The target is the tRNA threonylcarbamoyladenosine biosynthesis protein TsaE, from Gammaproteobacteria.

Target sequence: MKRFISDADAMERLGADIARAWRDGGILYLRGELGAGKTTLARGVIRAFGITEPIKSPTYTLIESYTALGVLSGKSLPPLRIYHIDLYRLQDPEELEYIGIRDYFDEKALFLIEWPERGNGGIPTADLAISITVLAAGRLVTLDNSAF

Starting binder: MSKEEKVRKLRRIRRAIRLMLIRLIIEFDFFTGGGPDEEDEKAFEKIVDAFQALIKAVEEEEEEVERR

Backbone model:
């Protein structure tokens, strides 16, 4: 499935649609070149769960976590942990083991993983792959259920 | 059919259902222009709930097969 996205607000709105479909958790890969809009999409997902605190990019921290308590699209939901992970700075997939990040994957939570190709062999298979291609007038977002 | 093959097929079914759900949500948001009335939103939420129940049923079968 492919969709043209004209601006950052539309990208965040797509994130909210994804959150509604994955409101019970899962593993989502976010692919695209630097500046393609991966973090903008992730912010849309996180905000849809009612997170009002500042959403910090995990590029330097590797992982940021949130706990969704409350309502999505007018529906009350059970608590959900959301992990936003950015593997851009990962030097070696074995670092995932040392940092202990693999323990998080045993939890039933929503995982938003930027630069998943850098974590080959150290991260679980995605439930959804989201690829953002930069175009002159916006972005082309591809939603794919392949296991990679 | 092996246990591993059965689990793999169930996972493919669950992922296919998720992809259909995402498509429906995106089409609903686009069709309403991002501002559906309360009645339309309640009606669509029933459809979302039905998909979530189907996804959960497939997940439960995956777990049952894995325990065997």
């Amino acid at each position: 499935m492919k969709r043209f996205i004209s601006d950052a607000d539309a990208m965040e709105r797509l994130g909210a649609d994804i959150a509604r479909a994955w409101r019970d958790g899962g593993i989502l890969y976010l692919r695209g070149e630097l500046g393609a809009g991966k973090t903008t999409l992730a912010r849309g997902v996180i905000r849809a769960f009612g997170i009002t605190e500042p959403i910090k990019s995990p590029t330097y921290t590797l992982i940021e976590s949130y706990t969704a308590l409350g309502v999505l699209s007018g529906k009350s939901l059970p608590p959900l942990r959301i992990y936003h992970i950015d593997l851009y700075r990962l030097q070696d997939p074995e670092e995932l083991e040392y940092i202990g990040i693999r323990d998080y994957f045993d939890e039933k939570a929503l995982f938003l993983i930027e630069w998943p190709e850098r974590g080959n062999g150290g991260i679980p298979t995605a439930d959804l792959a989201i690829s953002i291609t930069v175009l002159a007038a916006g972005r082309l977002v591809t939603l794919d259920n392949s296991a990679f | 059919m092996s246990k591993e093959e059965k689990v793999r097929k169930l996972r493919r079914i669950r992922r296919a259902i998720r992809l259909m759900l995402i498509r429906l949500i995106i089409e609903f948001d686009f069709f309403t222009g991002g501002g559906p009335d309360e009645e339309d939103e309640k009606a669509f939420e029933k459809i979302v709930d039905a998909f979530q129940a189907l996804i959960k049923a497939v997940e439960e079968e995956e777990e049952e097969v894995e325990r065997r």

All structures and binding changes here are computational predictions, not experimental observations.

Problem: The starting binder is the first template, the design to beat. With R15A+I26V, is binding tightened or loosened?

Solution: Loosened, the prediction says. Ala15 touches target Asn145 but cannot keep arginine's salt bridge to target Asp127, and binder Arg14 loses its bridge there too. The shorter Val26 no longer reaches target Met1 or Leu14. Either mutation could be responsible.

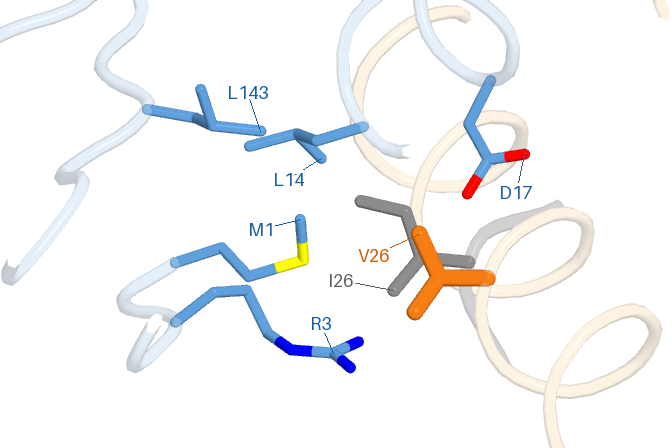
I26V near target Met1, Arg3, Leu14 and Asp17, with the old side chain gray, the new one orange and the target's residues blue. Each close-up shows one of several predicted models, with close polar atoms joined by dashes; some don't hold up in repeat predictions, and the text doesn't count them.

Problem: How is binding affected by V48W?

Solution: Very negatively, as modelled. Val48, on the binder's second helix, only grazes target Arg20 and Arg23. Tryptophan may be too bulky here, but this candidate cannot be placed reliably on the target, so the cause is uncertain.

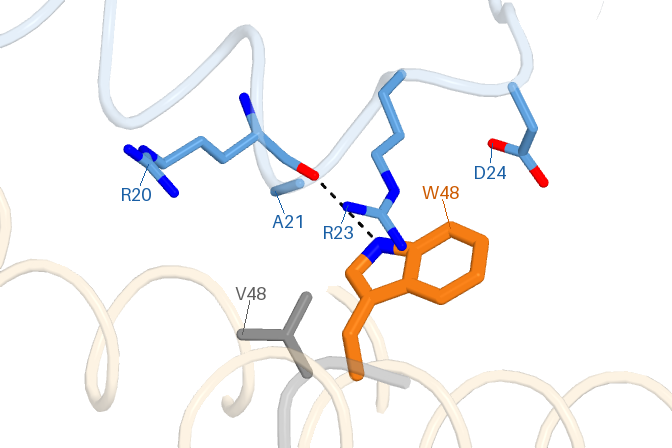
V48W near target Arg20 and Arg23.

Problem: Is the Q52H candidate a stronger binder?

Solution: Yes, it is predicted to be much stronger, and it becomes the template. Gln52 hydrogen-bonds to the backbone of target Ala21 and rests against target Arg23. His52 hydrogen-bonds to the target's Arg20 backbone and to its Arg23, while packing against Ala21 and Arg23. A rigid ring with two nitrogens probably suits this combination of packing and polar contact.

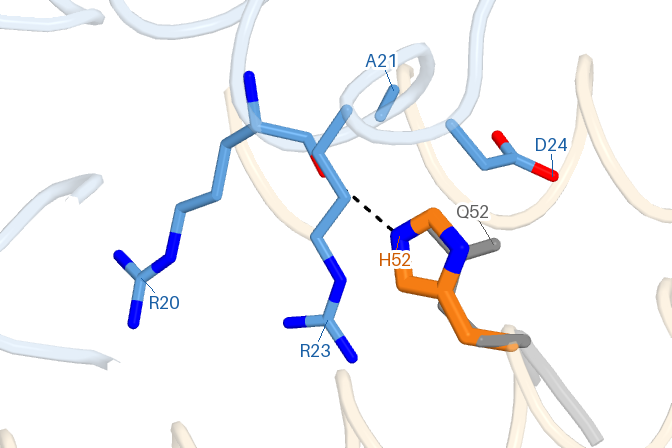
Q52H near target Arg20, Ala21 and Arg23.

Problem: How does I22L+F30E stack up against the template?

Solution: Ahead in predicted binding, so both mutations stay. Leu22 keeps isoleucine's contacts with target Asp17, Ile18, Ala21 and Trp22, and adds Met1. Glu30 forms a salt bridge with target Arg3, where phenylalanine had no lasting partner. Binder Arg15 also gains a backbone hydrogen bond to target Asn145. Packing, charge pairing or both may contribute.

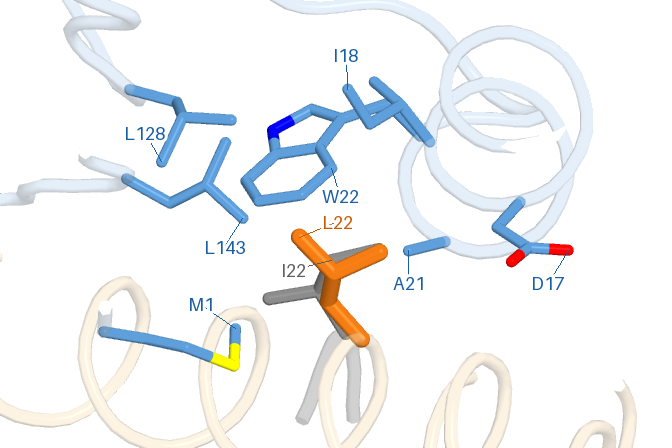
I22L near target Met1, Ile18, Ala21 and Trp22.

Problem: With R18L, is binding tightened or loosened?

Solution: Seemingly neither, in the model, and the template stands. Leu18 gives up arginine's salt bridge to target Asp24 and hydrogen bond to the target's Ala21 backbone, but still lies against target Trp22. That packing may be what matters here.

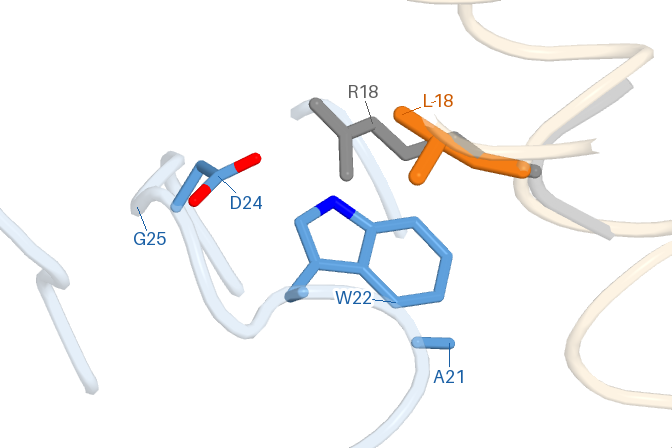
R18L near target Ala21, Trp22 and Asp24.

Problem: How is binding affected by R23I+E41L+E45D+V48M?

Solution: Negatively, by prediction. Binder Ile23 and Met48 preserve contacts with target Met1 and Arg20, respectively. However, Leu41 loses the salt bridge to target Arg20, and the shorter Asp45 pairs with target Lys75 instead of Arg20 and Arg23. Taking acidic partners from these arginines is a plausible cost.

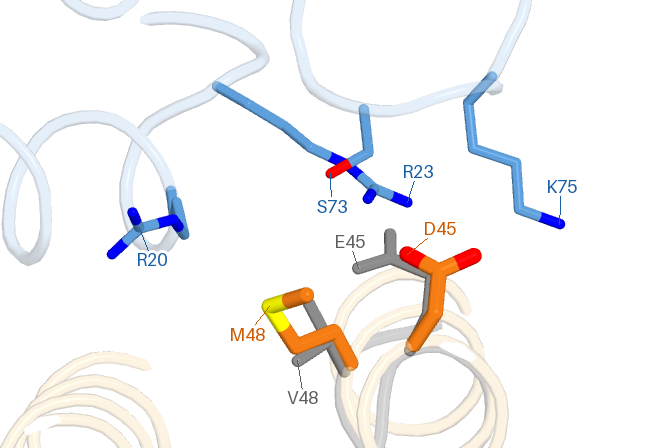
E45D+V48M near target Arg20, Arg23 and Lys75.

Problem: Is the R15K+L22M+D29F+E45L candidate a stronger binder?

Solution: No, it is predicted to be far weaker. Lys15 loses arginine's bonds to target Asp127 and Asn145, and Leu45 cannot bridge to target Arg20 and Arg23. Met22 shifts toward target Leu128 and Leu143, while Phe29 lies against target Asp17 and Arg20. The new packing apparently cannot replace the lost polar contacts.

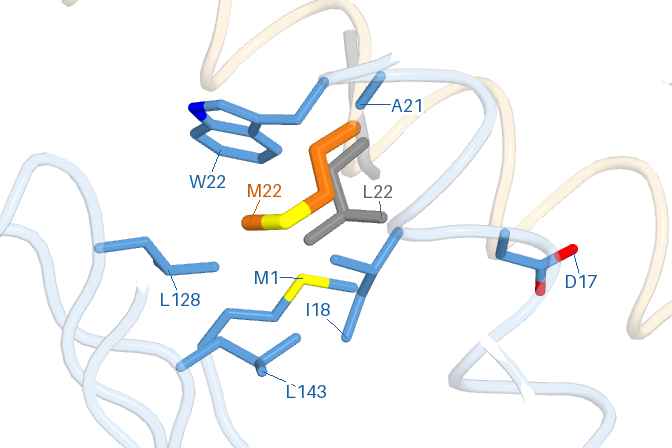
L22M near target Ala21, Trp22, Leu128 and Leu143.

Problem: How does D29Q+F44I stack up against the template?

Solution: Behind it in computed binding. Gln29 removes a negative charge beside target Asp17, which ought to help, but also loses the packing there. Ile44 scarcely reaches target Arg20, on which phenylalanine rested, and binder Val48 loses that contact too. Lost packing may outweigh the relieved repulsion.

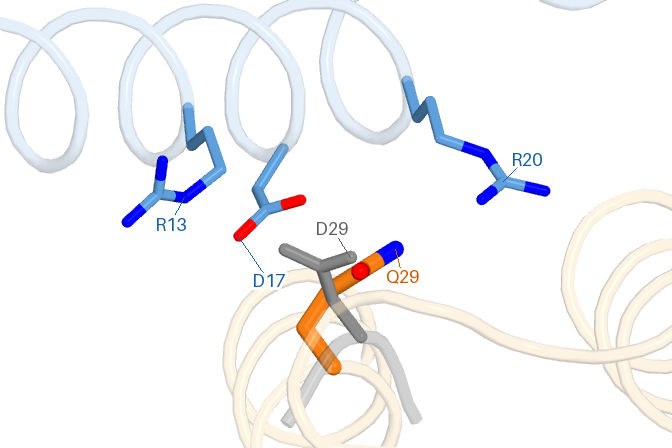
D29Q near target Arg13, Asp17 and Arg20.

Problem: With I25F+E30R+F44L+D49E, is binding tightened or loosened?

Solution: Greatly loosened, by the look of the model. Phe25 loses isoleucine's contact with target Ala21, Arg30 cannot pair with the likewise positive target Arg3, and Leu44 only brushes target Arg20. Glu49 retains the bridges to target Arg23 and Lys75, making it the least likely culprit.

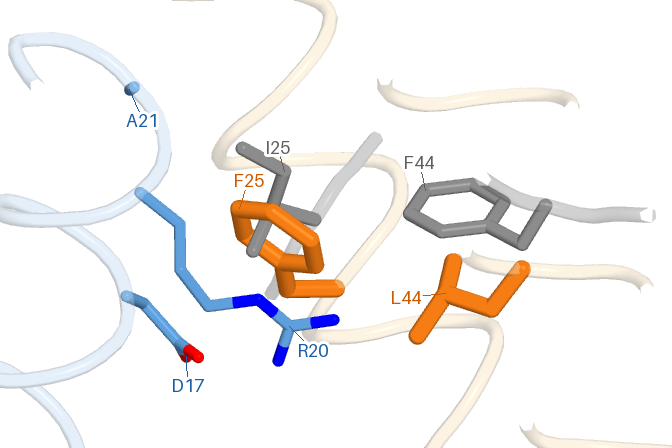
I25F+F44L near target Asp17, Arg20 and Ala21.

Problem: How is binding affected by A16D+R18L+K46R+K56R?

Solution: Positively, the model predicts, and all four enter the template. Asp16 hydrogen-bonds to target Asn145, which alanine hardly reached. Leu18 stays against target Trp22, while Arg56, unlike the lysine before it, bridges to target Asp24, replacing binder Arg18 in that role. Position 46 still has no steady partner. The new bonds may explain the gain, which comes despite binder Arg15 losing its bridge to target Asp127.

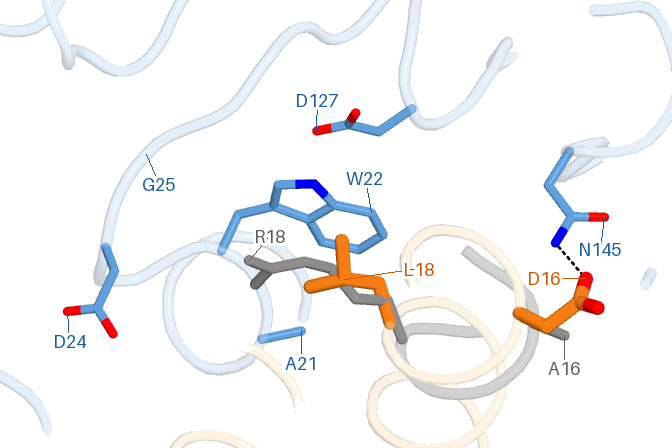
A16D+R18L near target Trp22, Asp24 and Asn145.

Problem: Is the L18Y+E30L candidate a stronger binder?

Solution: No, it is expected to be weaker. Tyr18 keeps the contact with target Trp22 and adds Ala21, but uncharged Leu30 forfeits the salt bridge to target Arg3, the likelier source of the setback.

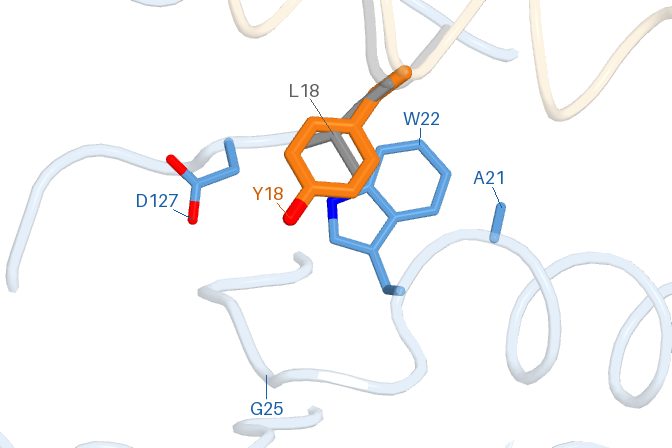
L18Y near target Ala21 and Trp22.

Problem: How does I26E stack up against the template?

Solution: Far behind in predicted binding. Ile26 packs against target Arg3, Leu14 and Asp17. Glutamate loses the Leu14 contact and brings a like charge close to Asp17. It does bridge to target Arg3, but binder Glu30 loses its own bridge there. This site seems to need a nonpolar side chain.

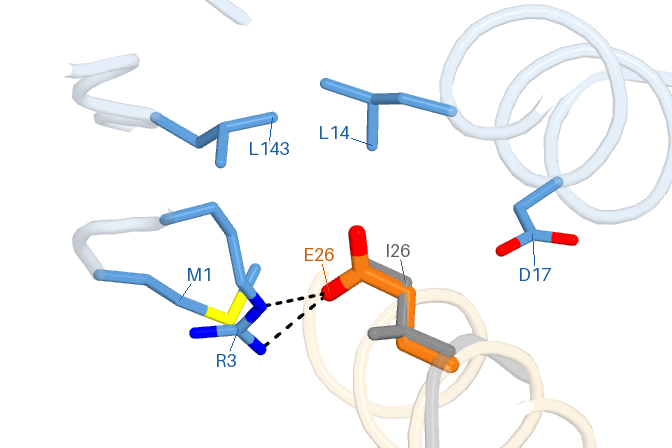
I26E near target Arg3, Leu14 and Asp17.

Problem: With R23T+I26N, is binding tightened or loosened?

Solution: Sharply loosened, as computed. Binder Thr23 still touches target Met1. Asn26 hydrogen-bonds to target Arg3 but leaves Leu14 and Asp17, again suggesting that polarity suits position 26 poorly, though R23T could contribute.

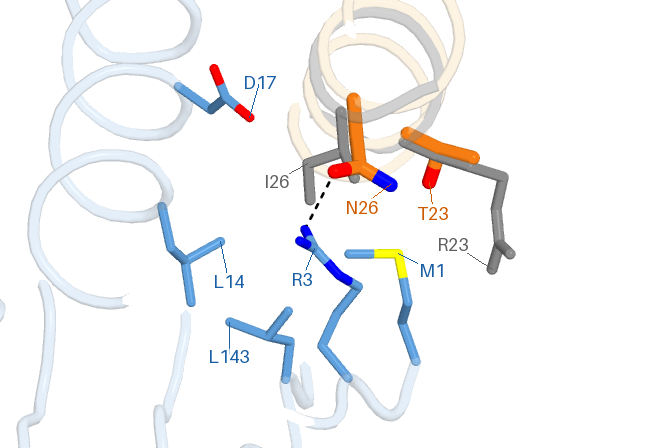
R23T+I26N near target Met1, Arg3, Leu14 and Asp17.

Problem: How is binding affected by L21W+E30F?

Solution: Very negatively, in the prediction. Binder Trp21 touches target Ala21 as leucine did, while Phe30 abandons the bridge to target Arg3. Binder Glu41 and Phe44 also lose target Arg20, which now meets binder Phe31, so the bulky tryptophan may be shifting the interface.

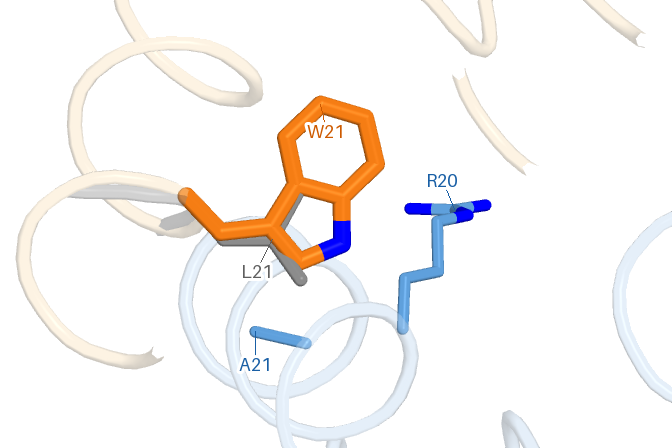
L21W near target Arg20 and Ala21.

Problem: Is the I26V candidate a stronger binder?

Solution: No, it is predicted to bind about as well, and Ile26 stays. Valine loses target Leu14 but keeps Arg3 and Asp17, so nonpolar character seems to matter more than reach. This points to R15A as the liability in R15A+I26V, although that template was different.

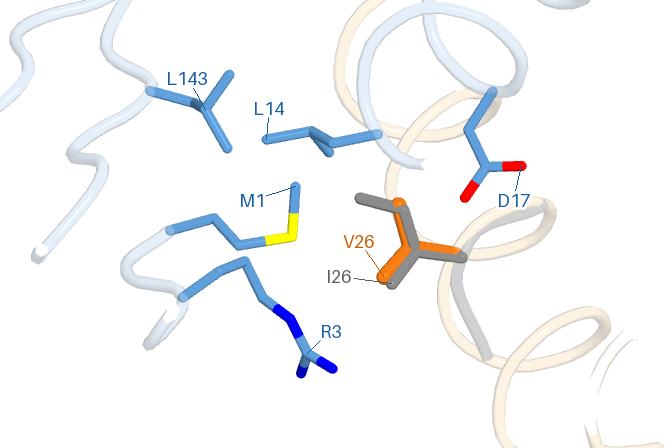
I26V near target Arg3, Leu14 and Asp17.

Problem: How does R14N stack up against the template?

Solution: Far behind in modelled binding. Short, neutral Asn14 cannot keep arginine's salt bridge to target Asp127. Binder Arg15 also loses its backbone hydrogen bond to target Asn145 and its packing on target Phe148, and binder Glu45 its bridge to target Arg23. Arg14 may therefore help seat the whole binder.

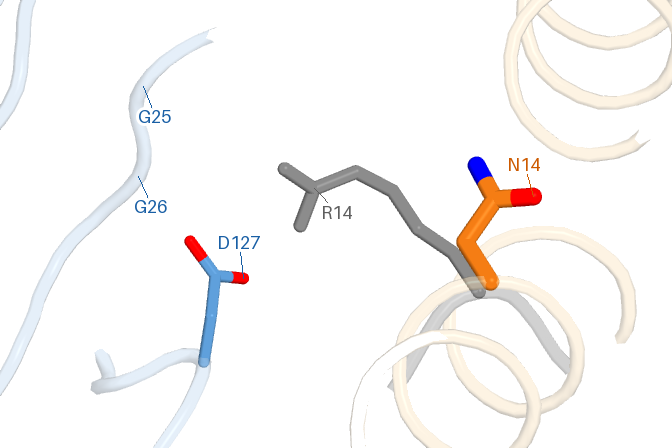
R14N near target Gly25, Gly26 and Asp127.

The best design carries A16D+R18L+I22L+F30E+K46R+Q52H+K56R and is predicted to bind far better than the start, with a confidently modelled interface.

Final binder: MSKEEKVRKLRRIRRDILLMLLRLIIEFDEFTGGGPDEEDEKAFERIVDAFHALIRAVEEEEEEVERR

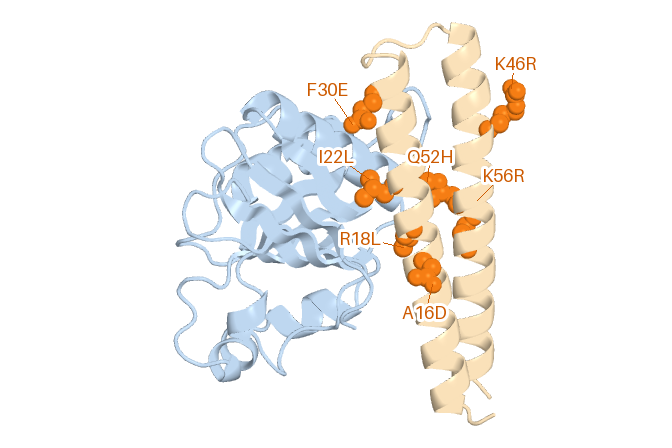
The final complex, with the target pale blue, the binder pale orange and the side chains that differ from the start as orange spheres.

On the binder's first helix, the predictions favor a nonpolar face of Leu18, Leu21, Leu22, Ile25 and Ile26 against the target helix spanning Leu14 to Trp22, with valine tolerated at binder position 26. Polar contacts flank this face: Arg14 with target Asp127, Arg15 and Asp16 with target Asn145, and Glu30 with target Arg3.

On the second helix, they favor His52 beside target Ala21 and Arg23, the only gain traced to a single mutation. Acidic side chains at binder positions 41, 45 and 49 complement target Arg20, Arg23 and Lys75, while Phe44 rests on target Arg20 and Arg56 pairs with target Asp24.

They disfavor a polar residue at binder position 26, tryptophan at 48 and the loss of Arg14. Less certainly, since the evidence comes from combined mutations, they also argue against replacing binder Arg15, Glu30, Glu41, Phe44 or Glu45.